# A nanobody against the SIS domain of RP505

The target is the SIS domain of RP505, an uncharacterized protein from Rickettsia prowazekii. The site is mostly helical and joins the two ends of the domain, where nonpolar side chains lie beside acidic ones.

Target sequence: IIEFLLSFKGRIILTGIGKSGYIARKIAASFSSTGMPSFYLHPAEASHGDLGMITRNDLVMMLSNSGETKELFNIIEYCNNSSIKIAAMTMNKNSTLAKRSDFLLKIPECQEASLIGTPTISSLIMLSLGDAIMTVIHEERGF

Starting nanobody: DVQLQASGGGSVQAGGSLRLSCVASQNILEIGINGWYRQVPGSQRERVALIYRFFAFYAGSVEGRFTISRDNAKNSIYLQMNNLKPEDSAVYYCRASRGRNYWGQGTQVTVSS

Modelled complex:
């Protein structure tokens, strides 16, 4: 992913639903603030004709802990049929999303260590990974 | 000034393993972007593996075979290279970045078929 993004001249479209949607929005804003043109696309809005906005010059980064989020399947099929590259951010390397993607950003499975549960930890890891990508690309470009 | 000392190179047959080490003279490896690069004479230096905080990023050609790690107590980063191939032969350089770029002197890795 890093080598691809360093030479990449297109837009990064982030998508996800629910909590992953909030994370995708934050990452898109961070990418844009550092000169990586990016925006969020909601899966439901894509299904209502917004898929045509996605071109071969784009990278679609999809966030799904399970990698089986049904709301993403139409976007996955569209990108595959149109030869648009997909980057998957997921905990499940064997998922539909991971297997149908060009780049896998595997999130470690978080072991339960607190009474509150896993959603907070996985969300922090996804945000941290987005920040790490942004920081590495920015530094490697020599700003 | 910070100095990086790279070691662990050598000659090995294909399928073998080597572990590269890079020791920093000061504690700069915890916060910055650190990594391993390699260069074959006449070619540009290629990124092999980067580590930033808890995340590692690998070149596609080495993913699944190489592992980068950091030991903050020893001011060191490592590159474990498994299932080596002749195309992995190069001079390997470590890098630390914390506002400035610091490079090690390089260590030769030679993989014979």
């Amino acid at each position: 992913i890093i080598e691809f993004l360093l030479s990449f001249k297109g837009r990064i479209i982030l998508t996800g639903i629910g909590k992953s949607g909030y994370i995708a929005r934050k990452i898109a804003a961070s990418f844009s603030s550092t000169g990586m043109p990016s925006f969020y696309l909601h899966p439901a809005e894509a299904s209502h004709g917004d898929l045509g906005m996605i071109t071969r010059n784009d990278l679609v980064m999809m966030l799904s802990n399970s990698g089986e989020t049904k709301e993403l399947f139409n976007i996955i099929e569209y990108c595959n049929n149109s030869s648009i590259k997909i980057a998957a951010m997921t905990m499940n390397k064997n998922s539909t999303l991971a297997k149908r993607s060009d780049f896998l950003l595997k999130i470690p499975e978080c072991q339960e260590a607190s009474l509150i549960g896993t959603p907070t930890i996985s969300s922090l890891i996804m945000l941290s990974l987005g920040d790490a990508i942004m920081t590495v690309i920015h530094e490697e470009r020599g700003f | 000034d910070v100095q990086l000392q790279a070691s662990g190179g050598g000659s090995v047959q294909a399928g073998g393993s080597l572990r590269l080490s890079c020791v920093a003279s000061q504690n700069i490896l915890e916060i910055g972007i650190n990594g391993w690069y390699r260069q074959v004479p006449g070619s540009q230096r290629e990124r092999v593996a980067l580590i930033y905080r808890f995340f590692a990023f690998y070149a596609g050609s080495v993913e699944g075979r190489f592992t980068i790690s950091r030991d903050n107590a020893k001011n060191s980063i490592y590159l474990q290279m498994n299932n080596l191939k002749p195309e992995d032969s190069a001079v390997y350089y470590c890098r630390a970045s914390r506002g400035r770029n610091y490079w090690g002197q390089g260590t030769q890795v030679t993989v014979s078929s």

Numbering is sequential along each chain, without an antibody scheme. All structures and outcomes here are computed predictions, and real binding may differ.

At the outset, the binder's CDR2 lays Tyr52, Phe55 and Phe57 across a largely nonpolar patch around target Ala132. Binder Tyr37, Arg47, Leu50 and Arg95 surround target Glu140, while Ile33 and Ser97 meet target Glu139. Each round alters the template, the best design so far, and is compared with it.

## CDR2 and the helical face

Round 1 combines L50K and F55S. Bearing these substitutions, the binder is predicted to bind far less strongly. In the template, Leu50 rests against target Glu140, and Phe55 covers target Ile125, Ser128, Leu129 and Ala132. The variant has no reliable placement. Serine plausibly leaves the patch uncovered, though the lysine may share the blame.

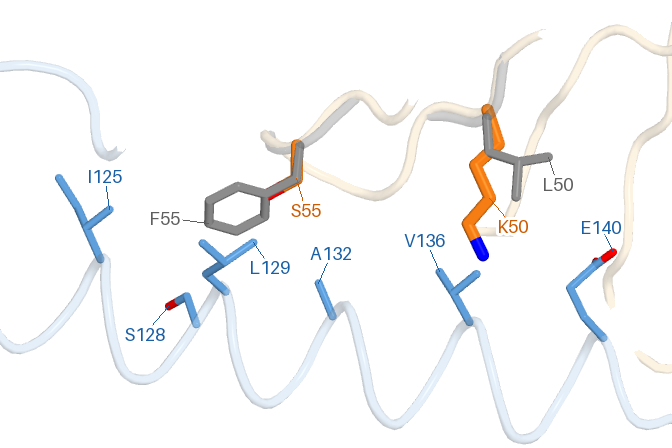
F55S and L50K laid onto the template's pose near target Leu129, Ala132 and Glu140, with old side chains gray, new ones orange and target residues blue. Each close-up shows one of several predicted models, with close polar atoms joined by dashes; the description keeps to bonds found in a majority of the models.

Round 2 brings L50Y, Y52R and R95H. The variant's computed affinity sinks far below the template's, and its position is uncertain. Tyr52 had lain on target Ala132, Thr135 and Val136, while Arg95 formed a salt bridge with target Glu140. Histidine, shorter and mostly neutral, is unlikely to keep that bridge, and Tyr50 may crowd the same glutamate.

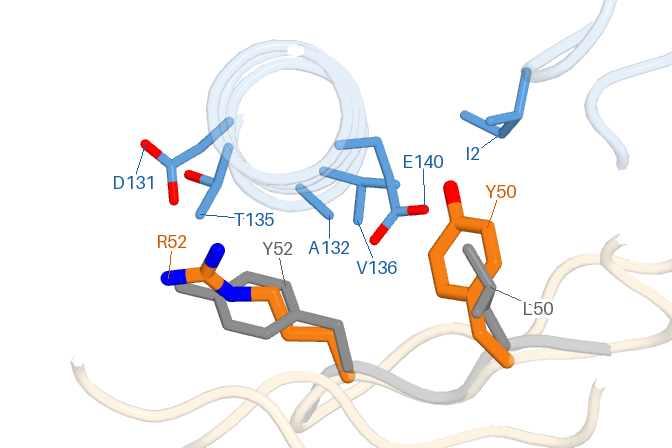
Y52R and L50Y laid onto the template's pose, with target Ala132, Thr135, Val136 and Glu140.

In round 3, with the template as the baseline, F55L, F57M and R95Y sharply lower predicted affinity. No dependable complex emerges. Phe57 had fitted against target Ile2, Leu129 and Ile133. Leucine and methionine stay nonpolar but lack broad aromatic faces, and Tyr95 has no charge to offer target Glu140. These possible costs cannot be separated.

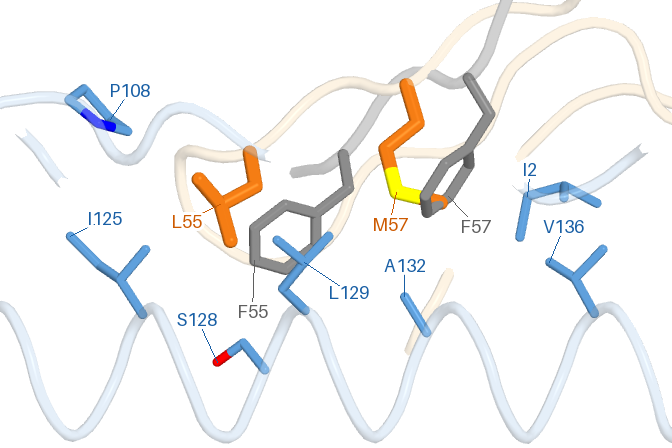
F55L and F57M among target Ile2, Ile125, Leu129 and Ala132.

For Y52R and F57K in round 4, the prediction is that binding is steeply down. Both rings had covered nonpolar target surface, and their replacements cannot be located with confidence. Burying charges there would probably cost them their hydration for little return. The starting design remains the template.

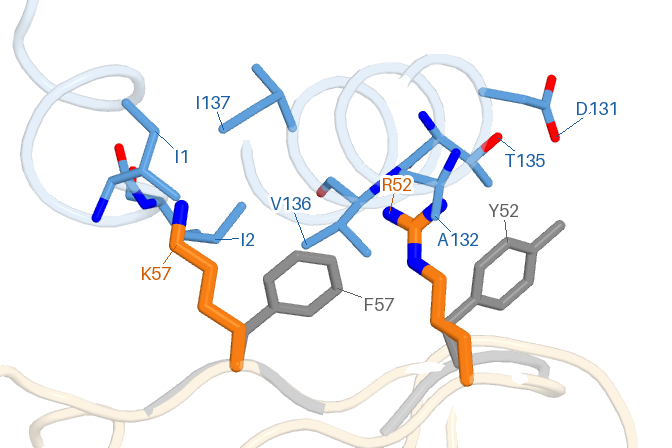
F57K and Y52R laid onto the template's pose, near target Ile2, Asp131, Ala132 and Val136.

## The loops around target Val136 and Glu139

The predicted outcome for I33V and N101Q in round 5, compared with the template, is a gain. In CDR1, the smaller Val33 keeps target Val136 and Glu139 but lets go of Thr135. In CDR3, Gln101 grazes target Glu139, where asparagine had no steady partner. Binder Phe57 also gains contact with target Val136, suggesting a snugger seat for CDR2. Both substitutions are carried forward.

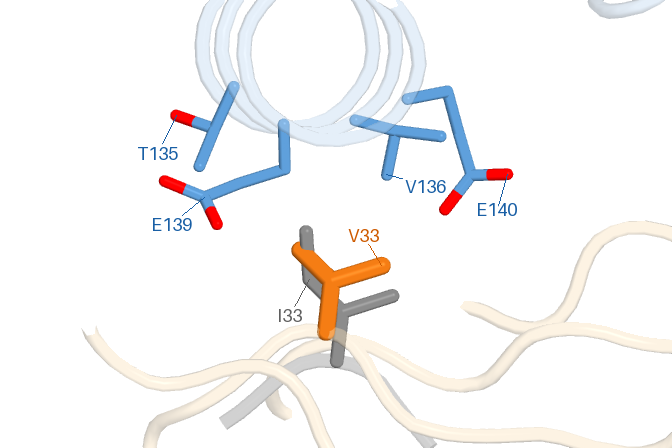
I33V beside target Thr135, Val136, Glu139 and Glu140.

Bearing F54H and F57L, the binder of round 6 is expected to bind much less strongly. Phe54 had only brushed target Ser128, whereas Phe57 sat among target Ile2, Leu129, Ala132, Ile133 and Val136. The variant finds no convincing orientation, and the smaller side chain at 57 is the likelier cause.

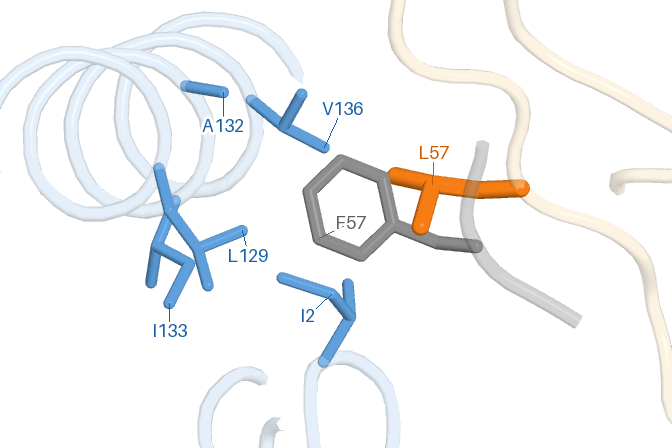
F57L with target Ile2, Leu129, Ala132, Ile133 and Val136.

Round 7 introduces I31K and S97K, and modelled affinity rises above the template's. Position 31 has no lasting target contact before or after. Ser97 had hydrogen-bonded to target Glu139, and Lys97 now bonds to that residue's backbone. Added positive charge may suit this acidic region, although neither lysine is tested alone. Both enter the template.

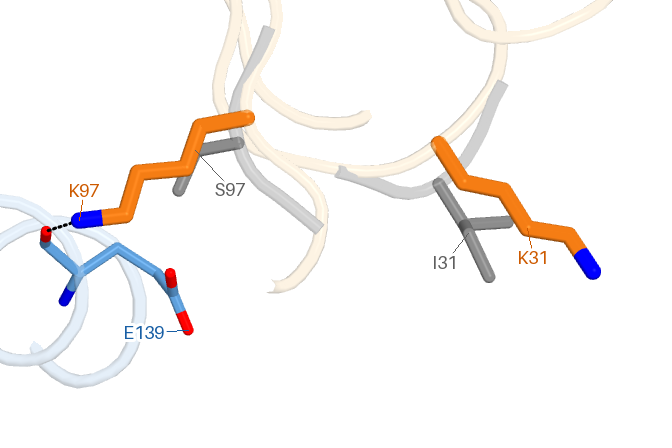
S97K and I31K, shown with target Glu139.

## Target Glu140 and the neighboring patch

In round 8, L50I and R95N keep predicted affinity at about the template's baseline. Ile50 touches target Val136 as well as Glu140. Asn95 gives up the salt bridge to target Glu140, but binder Lys97 takes it over, releasing its backbone hydrogen bond. Binder Tyr37 and Tyr52 lose some packing. The exchanges appear to cancel, and the template stands.

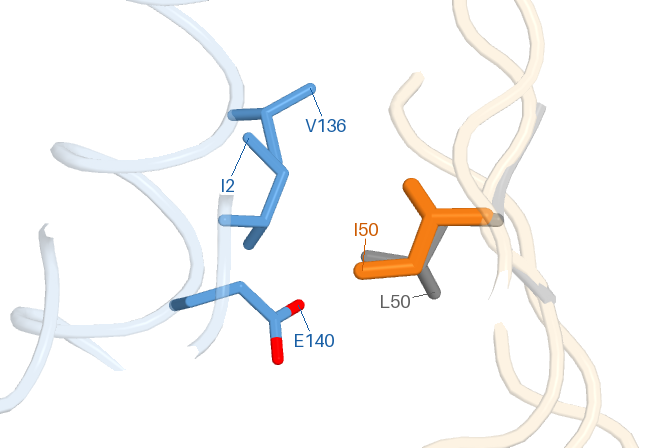
L50I near target Ile2, Val136 and Glu140.

For F55L and F57W in round 9, computed binding is far down. Leu55 leaves target Ile125, Ser128 and Leu129 for Ile2 and Ile133, keeping Ala132. Trp57 reaches only target Ile2 and Glu3, as though too bulky for the phenylalanine's place. Binder Phe54 moves onto some of the vacated surface, and Arg47 loses its salt bridge to target Glu3. The loop seems to have slipped out of register.

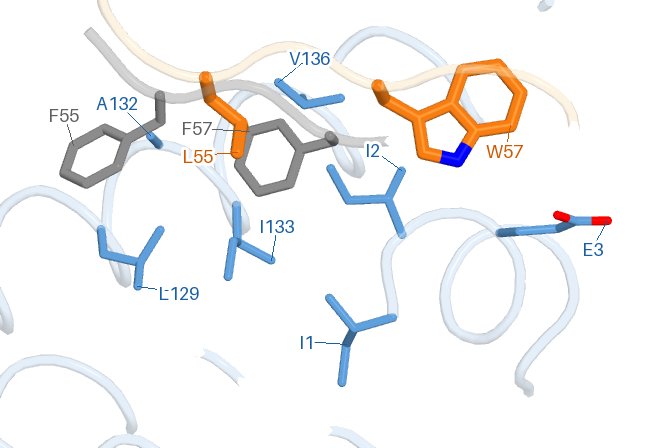
F55L and F57W with target Ile2, Glu3, Ala132 and Ile133.

The modelled outcome for R98Q and Q101E in round 10 is a wash. Neither residue at 98 holds the target steadily, and Glu101 skims target Phe143 just as glutamine did. Their peripheral location may explain why the shift toward negative charge is tolerated. Neither is kept.

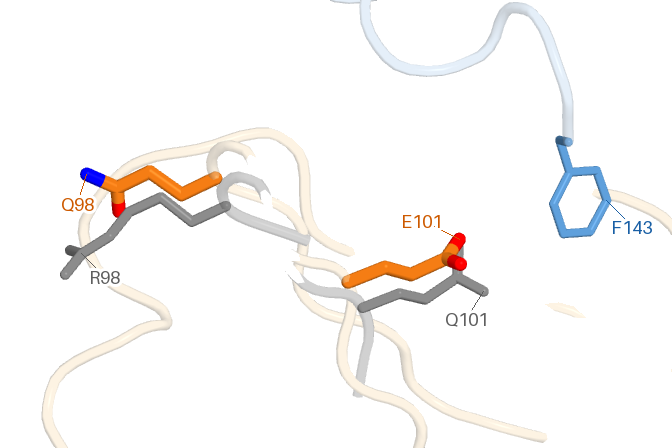
Q101E and R98Q, shown with target Phe143.

Carrying Y52R and F55Y in round 11, the binder is predicted to bind far less strongly. Arg52 retains the tyrosine's packing partners and adds a salt bridge to target Asp131. Tyr55 trades packing on target Ile125 for hydrogen bonds to its backbone and to target Ser128. The contacts alone do not explain the loss; perhaps the new bonds fail to repay the cost of removing water from polar groups.

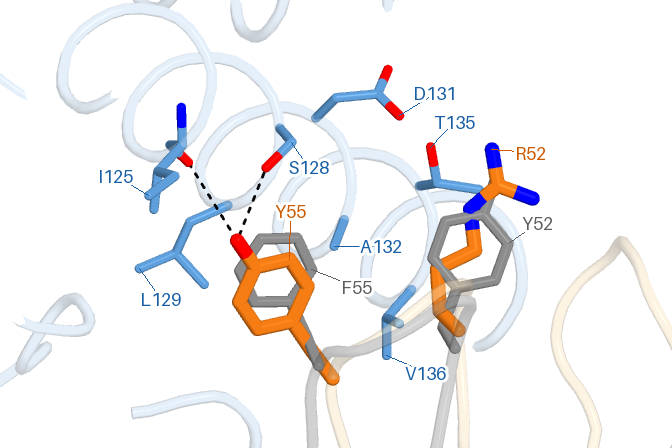
F55Y and Y52R along target Ile125, Ser128, Asp131 and Ala132.

Round 12 joins F55L, F57W and R95G, and expected affinity falls far below the template's. The exchanges of round 9 now come with removal of the arginine that pairs with target Glu140. Unlike that earlier variant, this one cannot be placed reliably, which suggests that Arg95 helps to steady the complex.

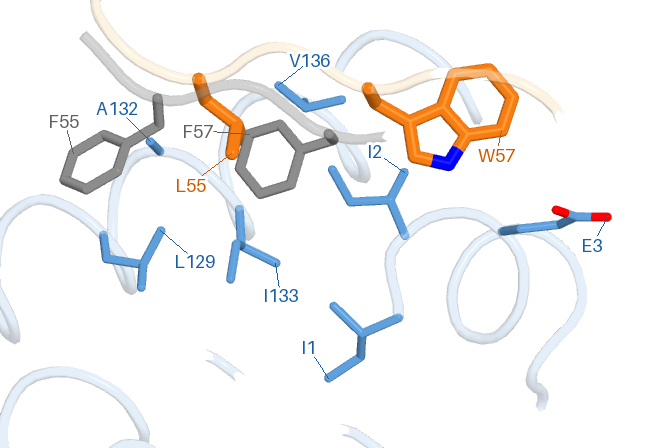
F55L and F57W near target Ile2, Glu3, Leu129 and Ile133.

In round 13, L50E and R95N greatly lower predicted affinity from the template's baseline. Binder Lys97 again replaces Arg95 as partner to target Glu140, but Glu50 puts a like charge beside that residue, and binder Arg47 loses its bridge to target Glu3. This variant differs from that of round 8 only at position 50, which implicates the glutamate, most likely through repulsion.

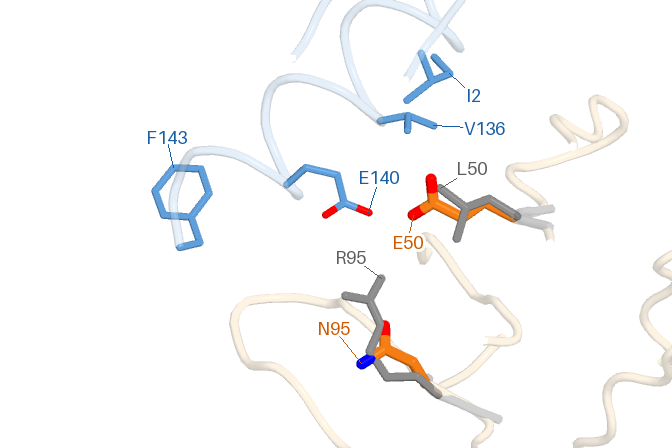
L50E and R95N with target Val136, Glu140 and Phe143.

For R95N and K97R in round 14, predicted binding is down. Asn95 again loses touch with target Glu140. Arg97 bridges to it instead, lies against both target glutamates and keeps the backbone bond to Glu139. Since R95N is tolerated alongside L50I, these contacts leave the decline unexplained.

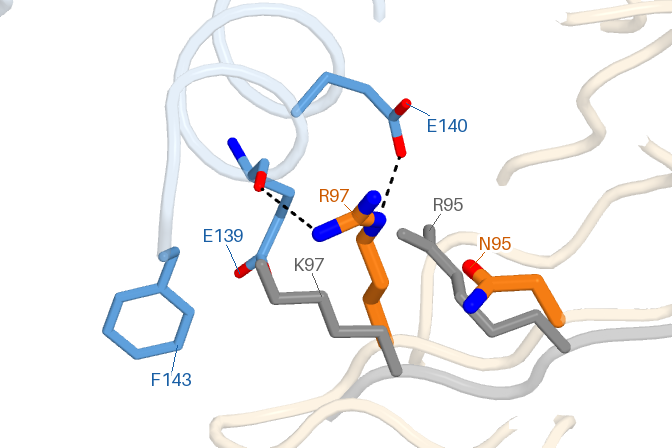
K97R and R95N beside target Glu139, Glu140 and Phe143.

## The center and rim of the interface

The computed outcome for Y52A and F57R in round 15 is a heavy loss against the template. No trustworthy arrangement is found. Alanine is presumably too small to span target Ala132, Thr135 and Val136 as tyrosine does, while arginine brings charge to the nonpolar seat of Phe57.

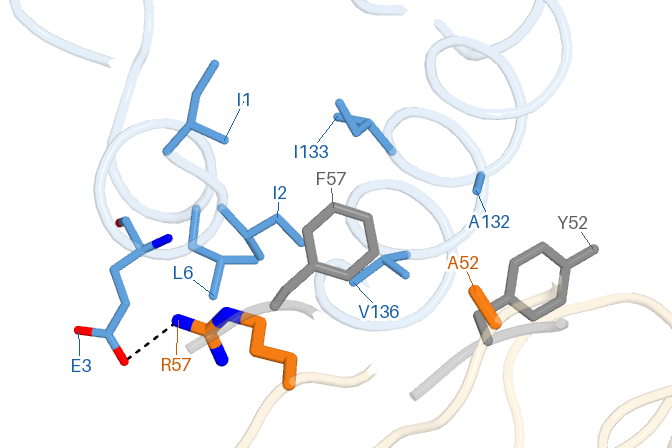
F57R and Y52A among target Ile2, Ala132, Ile133 and Val136.

Bearing G32T, F54I and R100V, the binder of round 16 is predicted to bind more strongly. None of these positions steadily contacts the target, before or after. Elsewhere, binder Lys97 gains a salt bridge to target Glu139, and Arg98 settles against target Thr135 and Glu139. The effect may be indirect, through loop shape, and no single substitution can be credited. All three are kept.

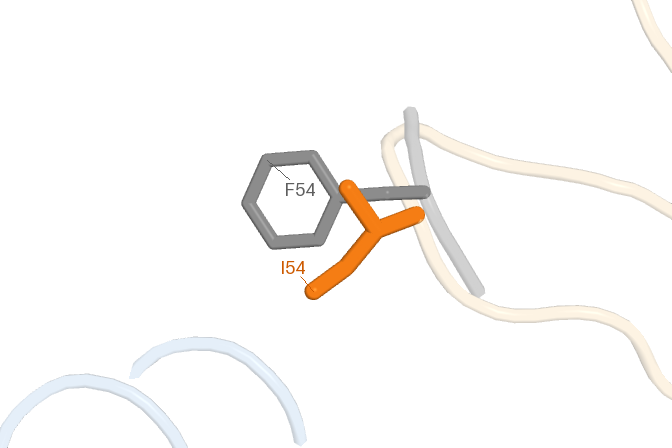
F54I, with no target residue close enough to be drawn.

## The assembled interface

The best design is that of round 16, carrying I31K, G32T, I33V, F54I, S97K, R100V and N101Q. Its predicted binding is far better than the starting nanobody's, and its interface is modelled with confidence.

Final sequence: DVQLQASGGGSVQAGGSLRLSCVASQNILEKTVNGWYRQVPGSQRERVALIYRIFAFYAGSVEGRFTISRDNAKNSIYLQMNNLKPEDSAVYYCRAKRGVQYWGQGTQVTVSS

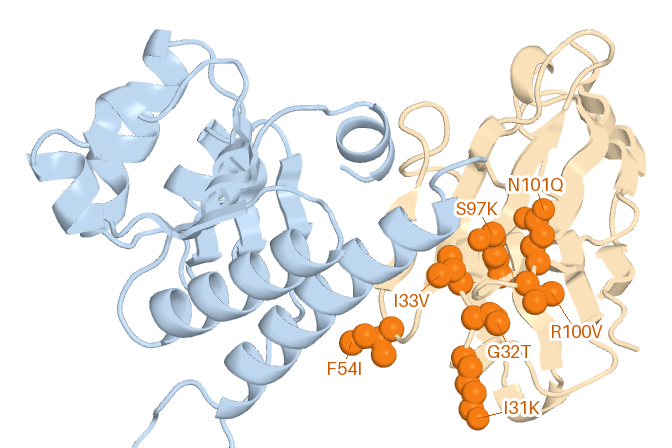
The whole final complex, with the target pale blue, the binder pale orange and side chains that differ from the start as orange spheres.

The predictions favor an aromatic center in the binder: Phe55 and Phe57 on the nonpolar surface around target Leu129, and Tyr52 over target Ala132 and Thr135. Every variant that alters these rings fares far worse, whether the replacement is smaller, larger, polar or charged, although none is changed alone.

Around that center they favor positive binder side chains, with Arg47 and Arg95 at target Glu140, Lys97 and Arg98 at target Glu139, and Arg53 at target Asp131. Aliphatic residues suit binder positions 33 and 50, while framework Tyr37 hydrogen-bonds to target Glu140 and, with Arg45 and Trp103, lies against target Phe143. They disfavor an acid at binder position 50, and removing Arg95 at best breaks even. The predicted gains come from adjusting the surrounding loop positions while the aromatic center stays intact.